# Shaping a nanobody against a PTS lactose/cellobiose transporter subunit IIA

The target is subunit IIA of a lactose/cellobiose transporter from Bacillota, part of the phosphotransferase system (PTS) that bacteria use to import sugars.

Target sequence: MEQVAMELISKSGEARSLAFQALQEAKAGRTDEAALLMKESLICSKQAHKAQSKLLFSESEGNKTEITVLLIHAQDHLMNSLLAQELIKEIIELHESKADKSN

The site is a helical surface, formed by the target's N-terminal helix and a helical stretch much later in the chain. The binder is a nanobody of 118 residues, and at the outset it has no reliably placed position on the target.

Starting nanobody: EVQLQESGGGLVQAGGSLRLSCAASGSTISGYEMGWYRQAPGKQREVVAVILSSGSGYYVDSVKGRFTISRDNAKNTVYLQMNSLKPEDTAVYYCNVIIGGPGIRQEWGKGTLVTVSS

Folding the sequences together gives this model.
């Protein structure tokens, strides 16, 4: 169903955007704002996971899911957004550690 | 940095048509995946159509067959043609980047209001 793929794409894009915004806030020294934005990013990716989980549950009940190029594209979006979140979290932690030592 | 300006909303009777425009500036959007979203009063913003860089469009079920997303890369603009409008299509419509280049963020504009009267 194209609706699930589109939801995956849109929520993954929003999660990625929020994570990059969090990085910019952290670089500006606004650690609390960065943490809030990362939390919002995680909420978006959980919504994408819920959409994906509905497909898995439907298949376990015997309903066929047609694999389309759009669905594969949506899955790539989800995986890339999850990786970006993990890397940005590490970059923020590294940045904050260096700032403490350098100052 | 890409800046997006939505336009083309208005008041229309049920069964009518409108064409929304999303003009981009500051960067070319020819390689980007773009989306149209809408937010009805009291509801969360939802995607209604997606267009790939190839020009292929995809739609949610509630608008499929009625709405057409298109792009004109020479004008750096994305369009949403809305036909057979229904009162439940009443919302503020937004365009935004779904997949763009490095450093491109989803920043929401003011949108354009579409009101469909019965």
């Amino acid at each position: 169903m194209e609706q699930v793929a589109m939801e995956l794409i849109s929520k993954s894009g929003e999660a990625r955007s929020l994570a990059f915004q969090a990085l910019q806030e952290a670089k500006a020294g606004r650690t609390d704002e960065a943490a809030l934005l990362m939390k919002e990013s995680l909420i978006c990716s959980k919504q994408a996971h819920k959409a994906q989980s509905k497909l898995l549950f439907s298949e376990s009940e015997g309903n066929k899911t047609e694999i389309t190029v759009l669905l594969i594209h949506a899955q790539d979006h989800l995986m890339n957004s999850l990786l970006a979140q993990e890397l940005i979290k590490e970059i923020i932690e590294l940045h904050e550690s260096k700032a403490d030592k350098s100052n | 940095e890409v800046q997006l300006q939505e336009s083309g909303g208005g008041l229309v009777q049920a069964g009518g048509s409108l064409r929304l425009s999303c003009a981009a500036s500051g960067s070319t959007i020819s390689g980007y995946e773009m989306g149209w979203y809408r937010q009805a009063p009291g509801k969360q913003r939802e995607v209604v159509a997606v267009i790939l860089s190839s020009g292929s469009g995809y739609y949610v079920d509630s608008v499929k067959g009625r709405f057409t997303i298109s792009r004109d890369n020479a004008k750096n603009t994305v369009y949403l043609q809305m036909n057979s409008l229904k009162p439940e299509d009443t919302a503020v419509y937004y365009c935004n980047v779904i997949i763009g280049g490095p450093g491109i963020r989803q920043e929401w504009g003011k949108g354009t209001l579409v009101t469909v009267s019965s």

Every structure and outcome here is computed rather than measured, so real binding may differ. Numbering is sequential along each chain and follows no antibody scheme. All mutations are in the nanobody, and each mutant is compared with the parent, meaning the best design so far.

## 1. Leu52Gln

Leu52 lies in CDR2, and with the parent's placement uncertain, it has no known contacts. Is the Leu52Gln mutant predicted to bind the target worse than the parent?

Yes, worse. The mutant also lacks a dependable pose, so no contact explains the cost of trading a hydrophobic side chain for an amide. The parent stays.

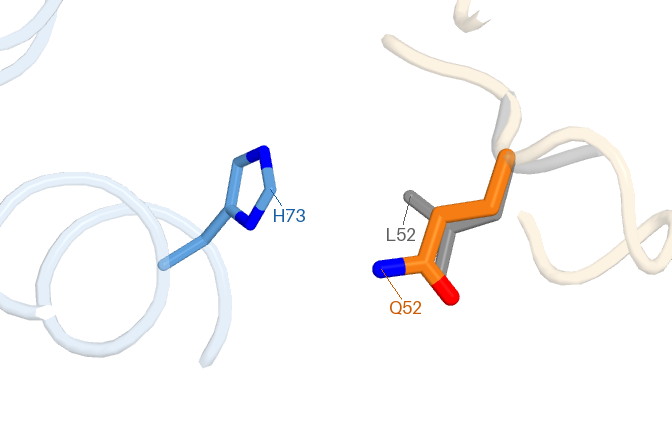
Leu52Gln, with the old binder laid onto the new pose, showing the old side chain in gray, the new one in orange and target His73 in blue. Only one of the repeated predictions is pictured each time, with dashes for its possible hydrogen bonds; the text goes by what most predictions agree on, which may be fewer bonds.

## 2. Leu52His + Ile98Met

This mutant puts an imidazole ring in CDR2 and a flexible, unbranched side chain in CDR3. Neither old residue has an established partner. Does the pair favour or disfavour binding?

It disfavours binding in the prediction. The placement remains uncertain, and the loss cannot be assigned to either mutation. Both are dropped.

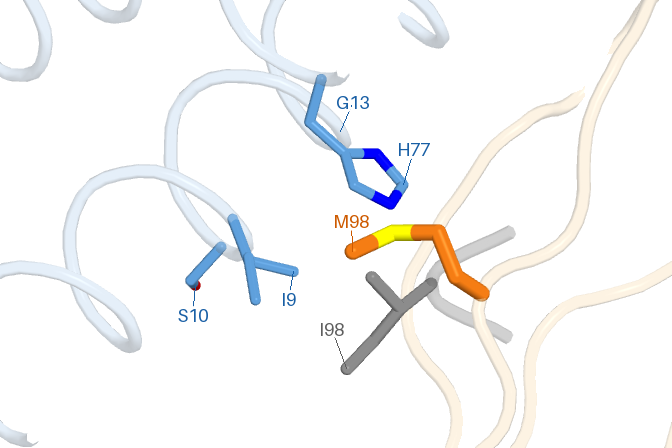
Ile98Met with target Ile9, Ser10, Gly13 and His77.

## 3. Gln106Met

Gln106 is a polar CDR3 residue whose contacts cannot yet be read. Methionine is similar in length but nonpolar. Is this mutant going to bind the target worse?

No, it is expected to bind about equally. The amide seems dispensable in this parent, though there is still no trustworthy pose to show why. Gln106 stays.

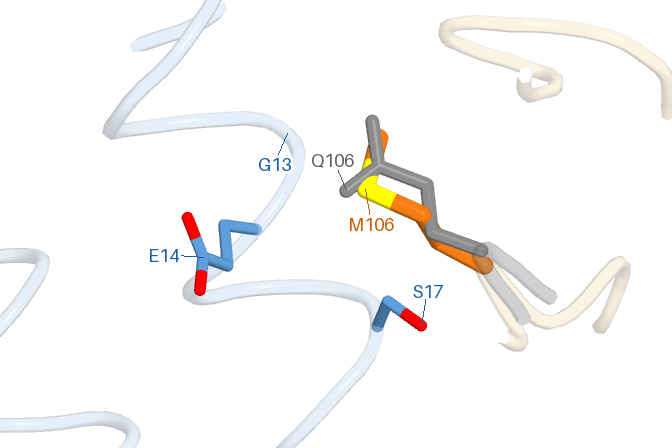
Gln106Met with target Gly13, Glu14 and Ser17.

## 4. Gln106Val

The same glutamine now becomes a short, branched valine. Relative to the parent, would this be expected to raise or lower binding?

Lower it, most likely, and the mutation is dropped. Since methionine is tolerated, lost polarity alone is an unlikely cause. Branching beside the backbone may restrict the loop, but the pose is too uncertain to confirm that.

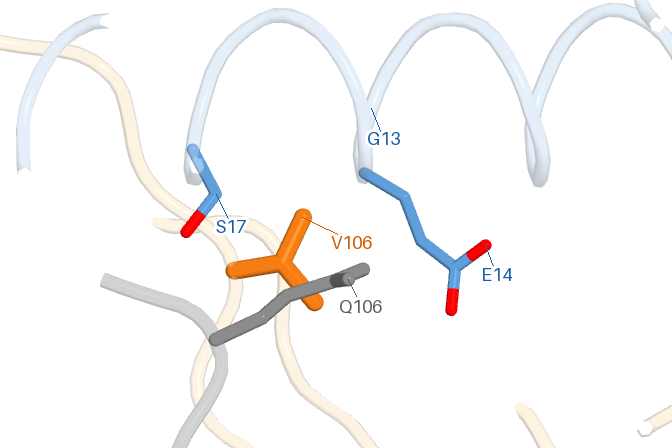
Gln106Val with target Gly13, Glu14 and Ser17.

## 5. Gln106Arg

Arginine brings greater length and a positive charge to this CDR3 position. What is the predicted effect on complex formation?

Complex formation is predicted to be disfavoured. The nanobody still finds no settled position, leaving no contacts to account for the result. The parent stays.

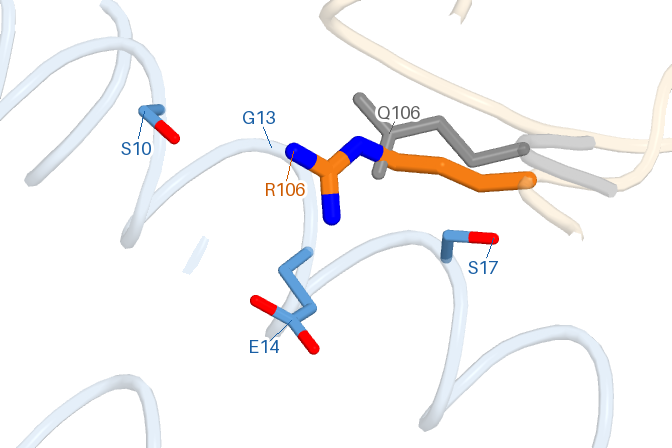
Gln106Arg with target Ser10, Gly13, Glu14 and Ser17.

## 6. Glu33Leu + Tyr59Ile

An acid in CDR1 and an aromatic residue in CDR2, both without known partners so far, become aliphatic. Is this mutant modelled to bind worse than the parent?

Yes, it is. Both mutations remove hydrogen-bonding groups, but without a reliable pose their effects can be neither explained nor separated. Neither is kept.

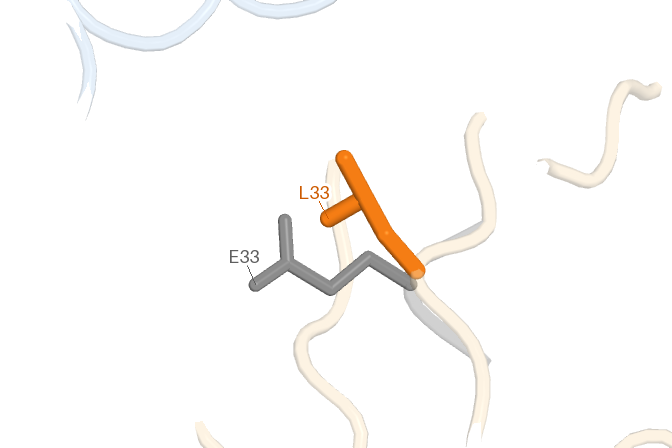
Glu33Leu, with the old binder laid onto the new pose and no target residue close enough to draw.

## 7. Ile98Val

This mutation shortens Ile98 in CDR3 by one carbon while keeping its branching. Its contacts are still undefined. Does the trim favour or disfavour binding?

It is predicted to disfavour binding. The pose stays unresolved, so any role for the missing carbon, within the nanobody or against the target, is conjecture. Ile98 stays.

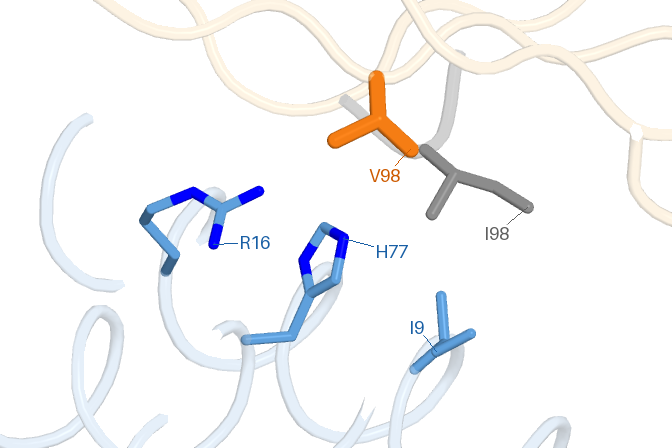
Ile98Val with target Ile9, Arg16 and His77.

## 8. Ser56Arg

Ser56 is a small polar residue in CDR2 with no established contact. With a long, positively charged arginine there, is the nanobody going to bind worse?

No, it is predicted to bind better, and this mutant becomes the parent. Its pose is now defined well enough to read contacts. Arg56 itself makes no consistent contact with the target, so the interface does not explain the gain. An indirect effect on the loop or on overall charge is possible.

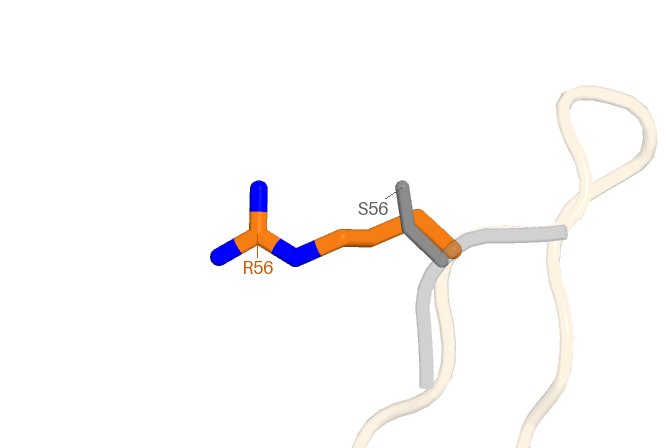
Ser56Arg, with no target residue close enough to draw.

## 9. Tyr58Arg + Arg105Val

Tyr58 in CDR2 rests against target Glu2, Met6 and Leu70, while Arg105 in CDR3 only grazes target Gln24. Would these mutations be expected to raise or lower binding?

Lower it, and by a large margin. The defined pose is lost. A charged arginine is plausibly a poor substitute for a ring lying on methionine and leucine, although Val105 may share the blame. Both are dropped.

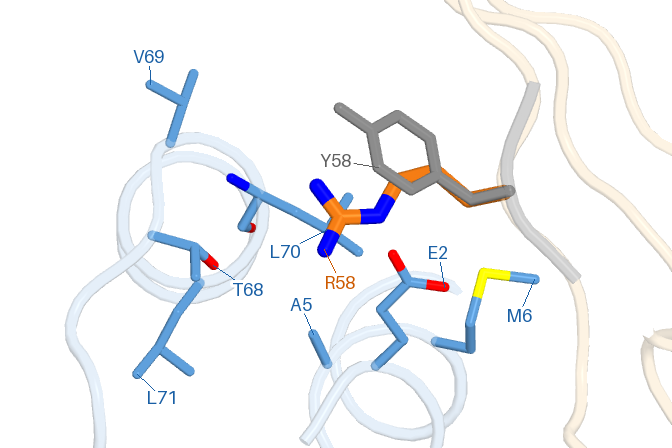
Tyr58Arg, with the mutant laid onto the earlier design's pose, showing target residues that include Glu2, Met6 and Leu70.

## 10. Ile99Gly + Arg105Leu

Both positions are in CDR3. Ile99 packs against target Gly13, Arg16 and His77, and Arg105 brushes target Gln24. What is predicted for complex formation?

It is predicted to be favoured, and both mutations pass into the new parent. Gly99 makes only slight contact with target Gly13, Arg16 and Ser17, while Leu105 packs against target Gln21. Glycine may free the loop to fit the helix, and leucine may lie against it more snugly than arginine. The credit cannot be divided between them.

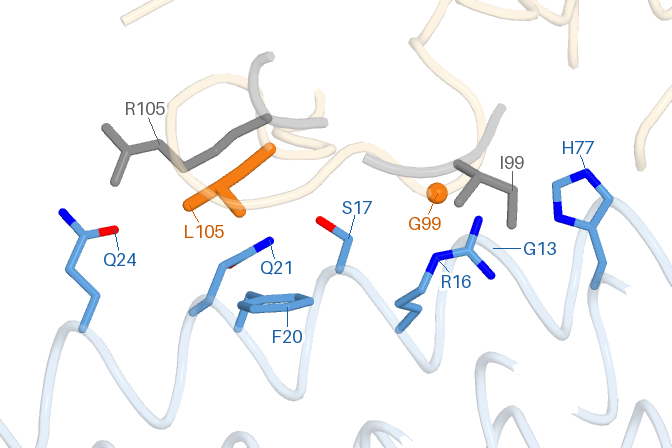
Ile99Gly + Arg105Leu with target Gly13, Arg16, Ser17, Phe20, Gln21, Gln24 and His77.

## 11. Gly99Thr + Gln106Leu

Gly99 skims target Gly13, Arg16 and Ser17. Gln106 packs against target Glu14 and Ser17 and hydrogen-bonds to the Glu14 backbone, while its own backbone bonds to target Ser17 and Gln21. Is this mutant predicted to bind worse than the parent?

Yes, worse, so the parent stays. Thr99 packs against target Arg16 and hydrogen-bonds to target His77. Leu106 keeps the glutamine's packing and backbone bonds but loses the bond to Glu14. The new contacts do not deliver a gain, perhaps because added bulk or stiffness hinders the loop's fit. Either mutation could be responsible.

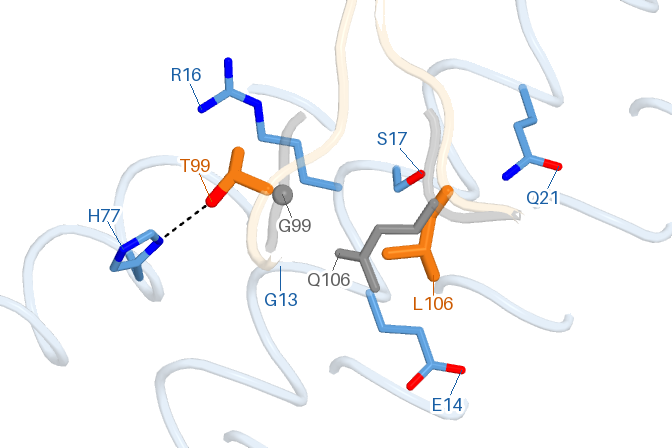
Gly99Thr + Gln106Leu with target Gly13, Glu14, Arg16, Ser17, Gln21 and His77.

## 12. Gln106Gly

Gln106 still engages target Glu14, Ser17 and Gln21, and glycine removes its side chain altogether. Does this favour or disfavour binding?

It favours binding in the model, and the mutant becomes the parent. Gly106 retains only the backbone hydrogen bond to target Gln21, but its neighbours adjust. The nanobody's Gly100 gains a backbone bond to target Ser17. Leu105 gains one to target Gln21 and shifts its packing from that residue to target Gln24. Losing the side chain probably lets the CDR3 backbone settle better along the helix.

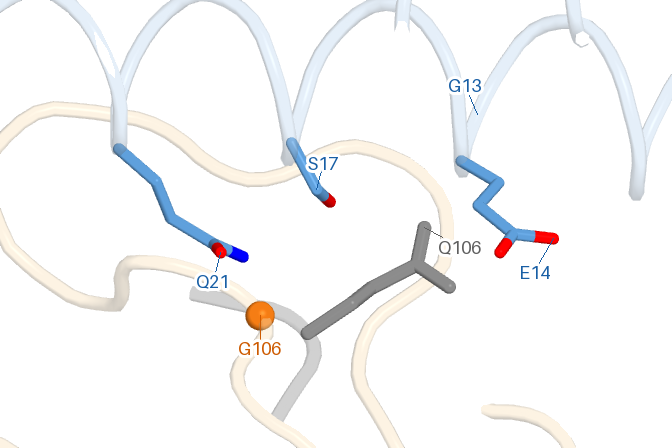
Gln106Gly with target Gly13, Glu14, Ser17 and Gln21.

## 13. Tyr59Met + Gly100Val

Tyr59 in CDR2 makes glancing contact with target Glu2 and Met6, and Gly100 in CDR3 bonds through its backbone to target Ser17. Is this mutant going to bind worse?

No, the prediction is about equal, and the parent stays. Met59 grazes target Met6, and Val100 packs against target Ser17 and Phe20. Gly99 takes over the backbone bond to Ser17, and Tyr58 gains packing on target Glu2. However, the nanobody's Val47 loses its packing on Met6, and Pro102 loses its packing on Phe20. These exchanges may simply cancel.

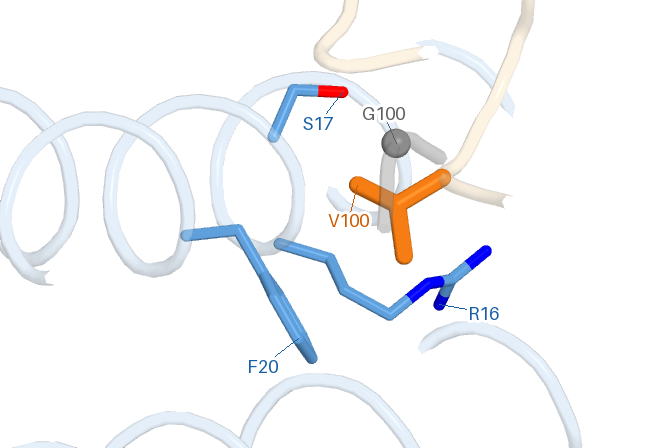
Gly100Val with target Arg16, Ser17 and Phe20.

## 14. Ile98Tyr

Ile98 in CDR3 lightly touches target Ile9, Gly13, Arg16 and His77. Would a larger, aromatic tyrosine be expected to raise or lower binding?

Lower it sharply, even though Tyr98 packs against target Ile9 and Ser10 and hydrogen-bonds to the backbone of target Met6. The ring may disturb the fit of the surrounding interface. Since the smaller valine also loses ground, albeit in an earlier parent, isoleucine's particular size and shape seem to matter. It stays.

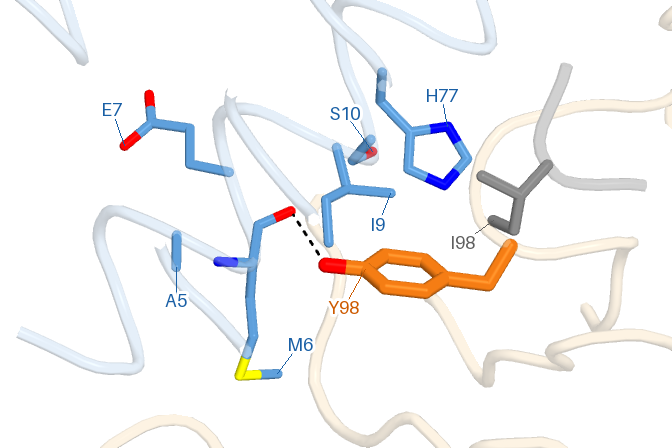
Ile98Tyr with target residues including Met6, Ile9, Ser10 and His77.

## 15. Tyr59Glu

Tyr59, which brushes target Glu2 and Met6, becomes a negatively charged glutamate. What is the predicted effect on complex formation?

It is predicted to be essentially unaffected, and Tyr59 stays. Glu59 brushes the same residues. Meanwhile the nanobody's Tyr58 gains packing on target Glu2, and its Val47 loses packing on target Met6. Position 59 probably lies too near the rim for this change in chemistry to matter much.

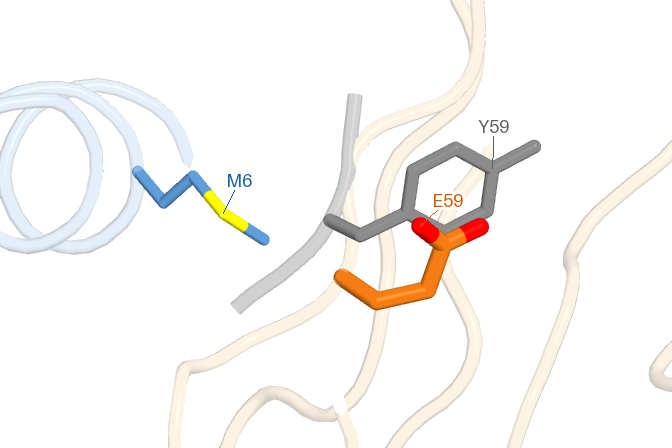
Tyr59Glu with target Met6.

## 16. Tyr58Phe + Gly106Asn

Tyr58 in CDR2 packs against target Met6 and Leu70, and the backbone of Gly106 in CDR3 bonds to target Gln21. Is this mutant predicted to bind worse than the parent?

Yes, far worse, and both mutations are dropped. Phe58 keeps Leu70 but loses Met6. Asn106 packs against target Ser17 and redirects its backbone bond there, and Gly99 also bonds to the Ser17 backbone. The nanobody loses the Gly100 bond to Ser17, along with the Leu105 bond and Glu107 packing at Gln21. A side chain at 106 may unseat the loop, but the missing tyrosine hydroxyl could also contribute.

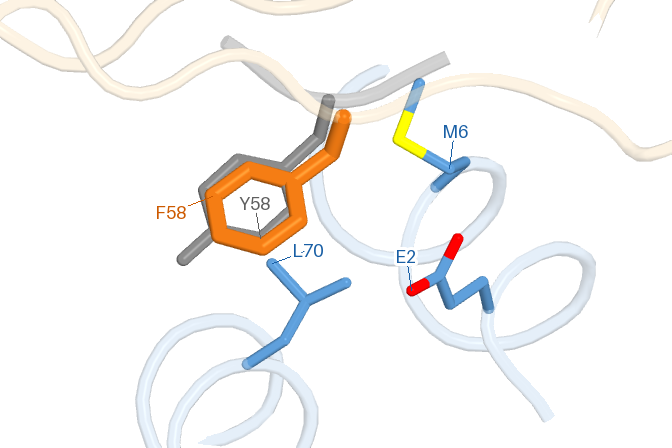
Tyr58Phe with target Glu2, Met6 and Leu70.

## 17. Tyr59Arg + Leu105Trp

Tyr59 in CDR2 grazes target Glu2 and Met6. Leu105 in CDR3 packs against target Phe20 and Gln24, and its backbone bonds to target Gln21. Does this pair favour or disfavour binding?

It is predicted to disfavour binding, so the parent stays. Arg59 makes the same light contacts as tyrosine. Trp105 spreads over target Ser17, Phe20, Gln21 and Gln24, but without the backbone bond to Gln21. Gly99 gains backbone bonds to target Gly13 and Ser17, and Gly106 gains one to Ser17, while Gly100 loses its own. The bulky indole may shift the loop into a poorer fit, though its effect is not isolated from that of Arg59.

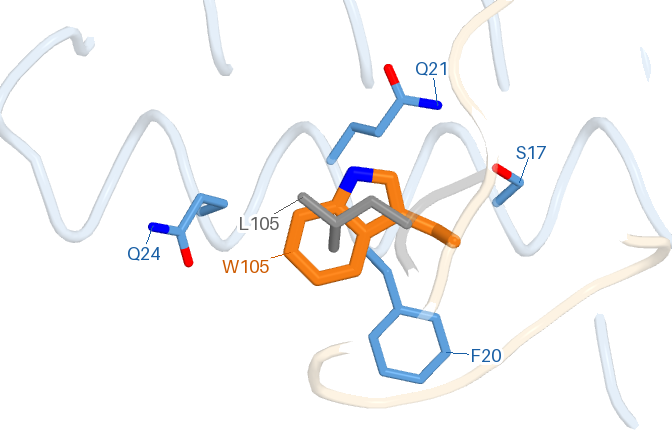
Leu105Trp with target Ser17, Phe20, Gln21 and Gln24.

## The best design

The best design overall is mutant 12, which carries Ser56Arg + Ile99Gly + Arg105Leu + Gln106Gly. It is predicted to bind far better than the starting nanobody, with moderate confidence in its interface.

Final nanobody: EVQLQESGGGLVQAGGSLRLSCAASGSTISGYEMGWYRQAPGKQREVVAVILSSGRGYYVDSVKGRFTISRDNAKNTVYLQMNSLKPEDTAVYYCNVIGGGPGILGEWGKGTLVTVSS

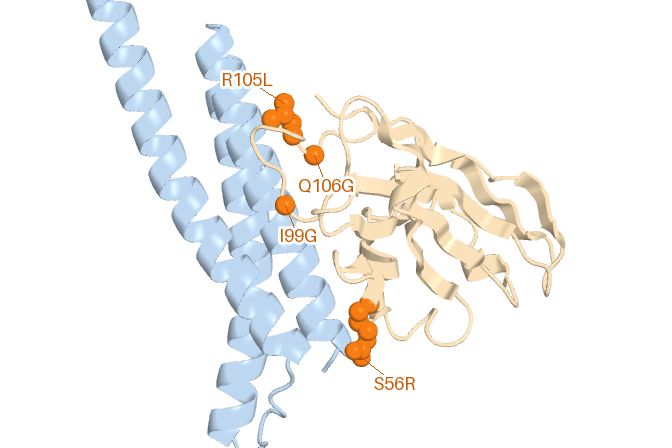
The whole final complex, with the target in pale blue, the binder in pale orange and the side chains that differ from the start as orange spheres.

## What this target wants from a binder

The predictions favour nonpolar cover for target Met6 and Leu70. The nanobody's Tyr58 lies on both, and its Val47, Val50 and Val60 gather around Met6. Polar partners flank this patch: the binder's Glu33 hydrogen-bonds to target His73 and His77, Lys64 forms a salt bridge with target Glu2, and the Asp61 backbone bonds to target Gln3. None of these binder positions is mutated alone, so their importance rests mainly on the modelled structure.

Further along the N-terminal helix, the predictions favour a CDR3 that binds through its backbone, from Gly100 to target Ser17 and from Leu105 and Gly106 to target Gln21. Glycine at 106 has direct support, while glycine at 99 and leucine at 105 are supported as a pair. Compact nonpolar side chains complete the fit, with Pro102 and Leu105 on target Phe20, and the binder's Glu107 also rests on Gln21.

The predictions also favour keeping the binder's Leu52, Ile98 and Arg56, though contacts do little to explain why, and position 59 appears fairly tolerant. They argue against an aromatic ring at 98 and, less directly, against replacing Tyr58, enlarging Leu105 or restoring side chains at 99 and 106. On this surface, how the loop sits appears to matter more than how much any one side chain touches.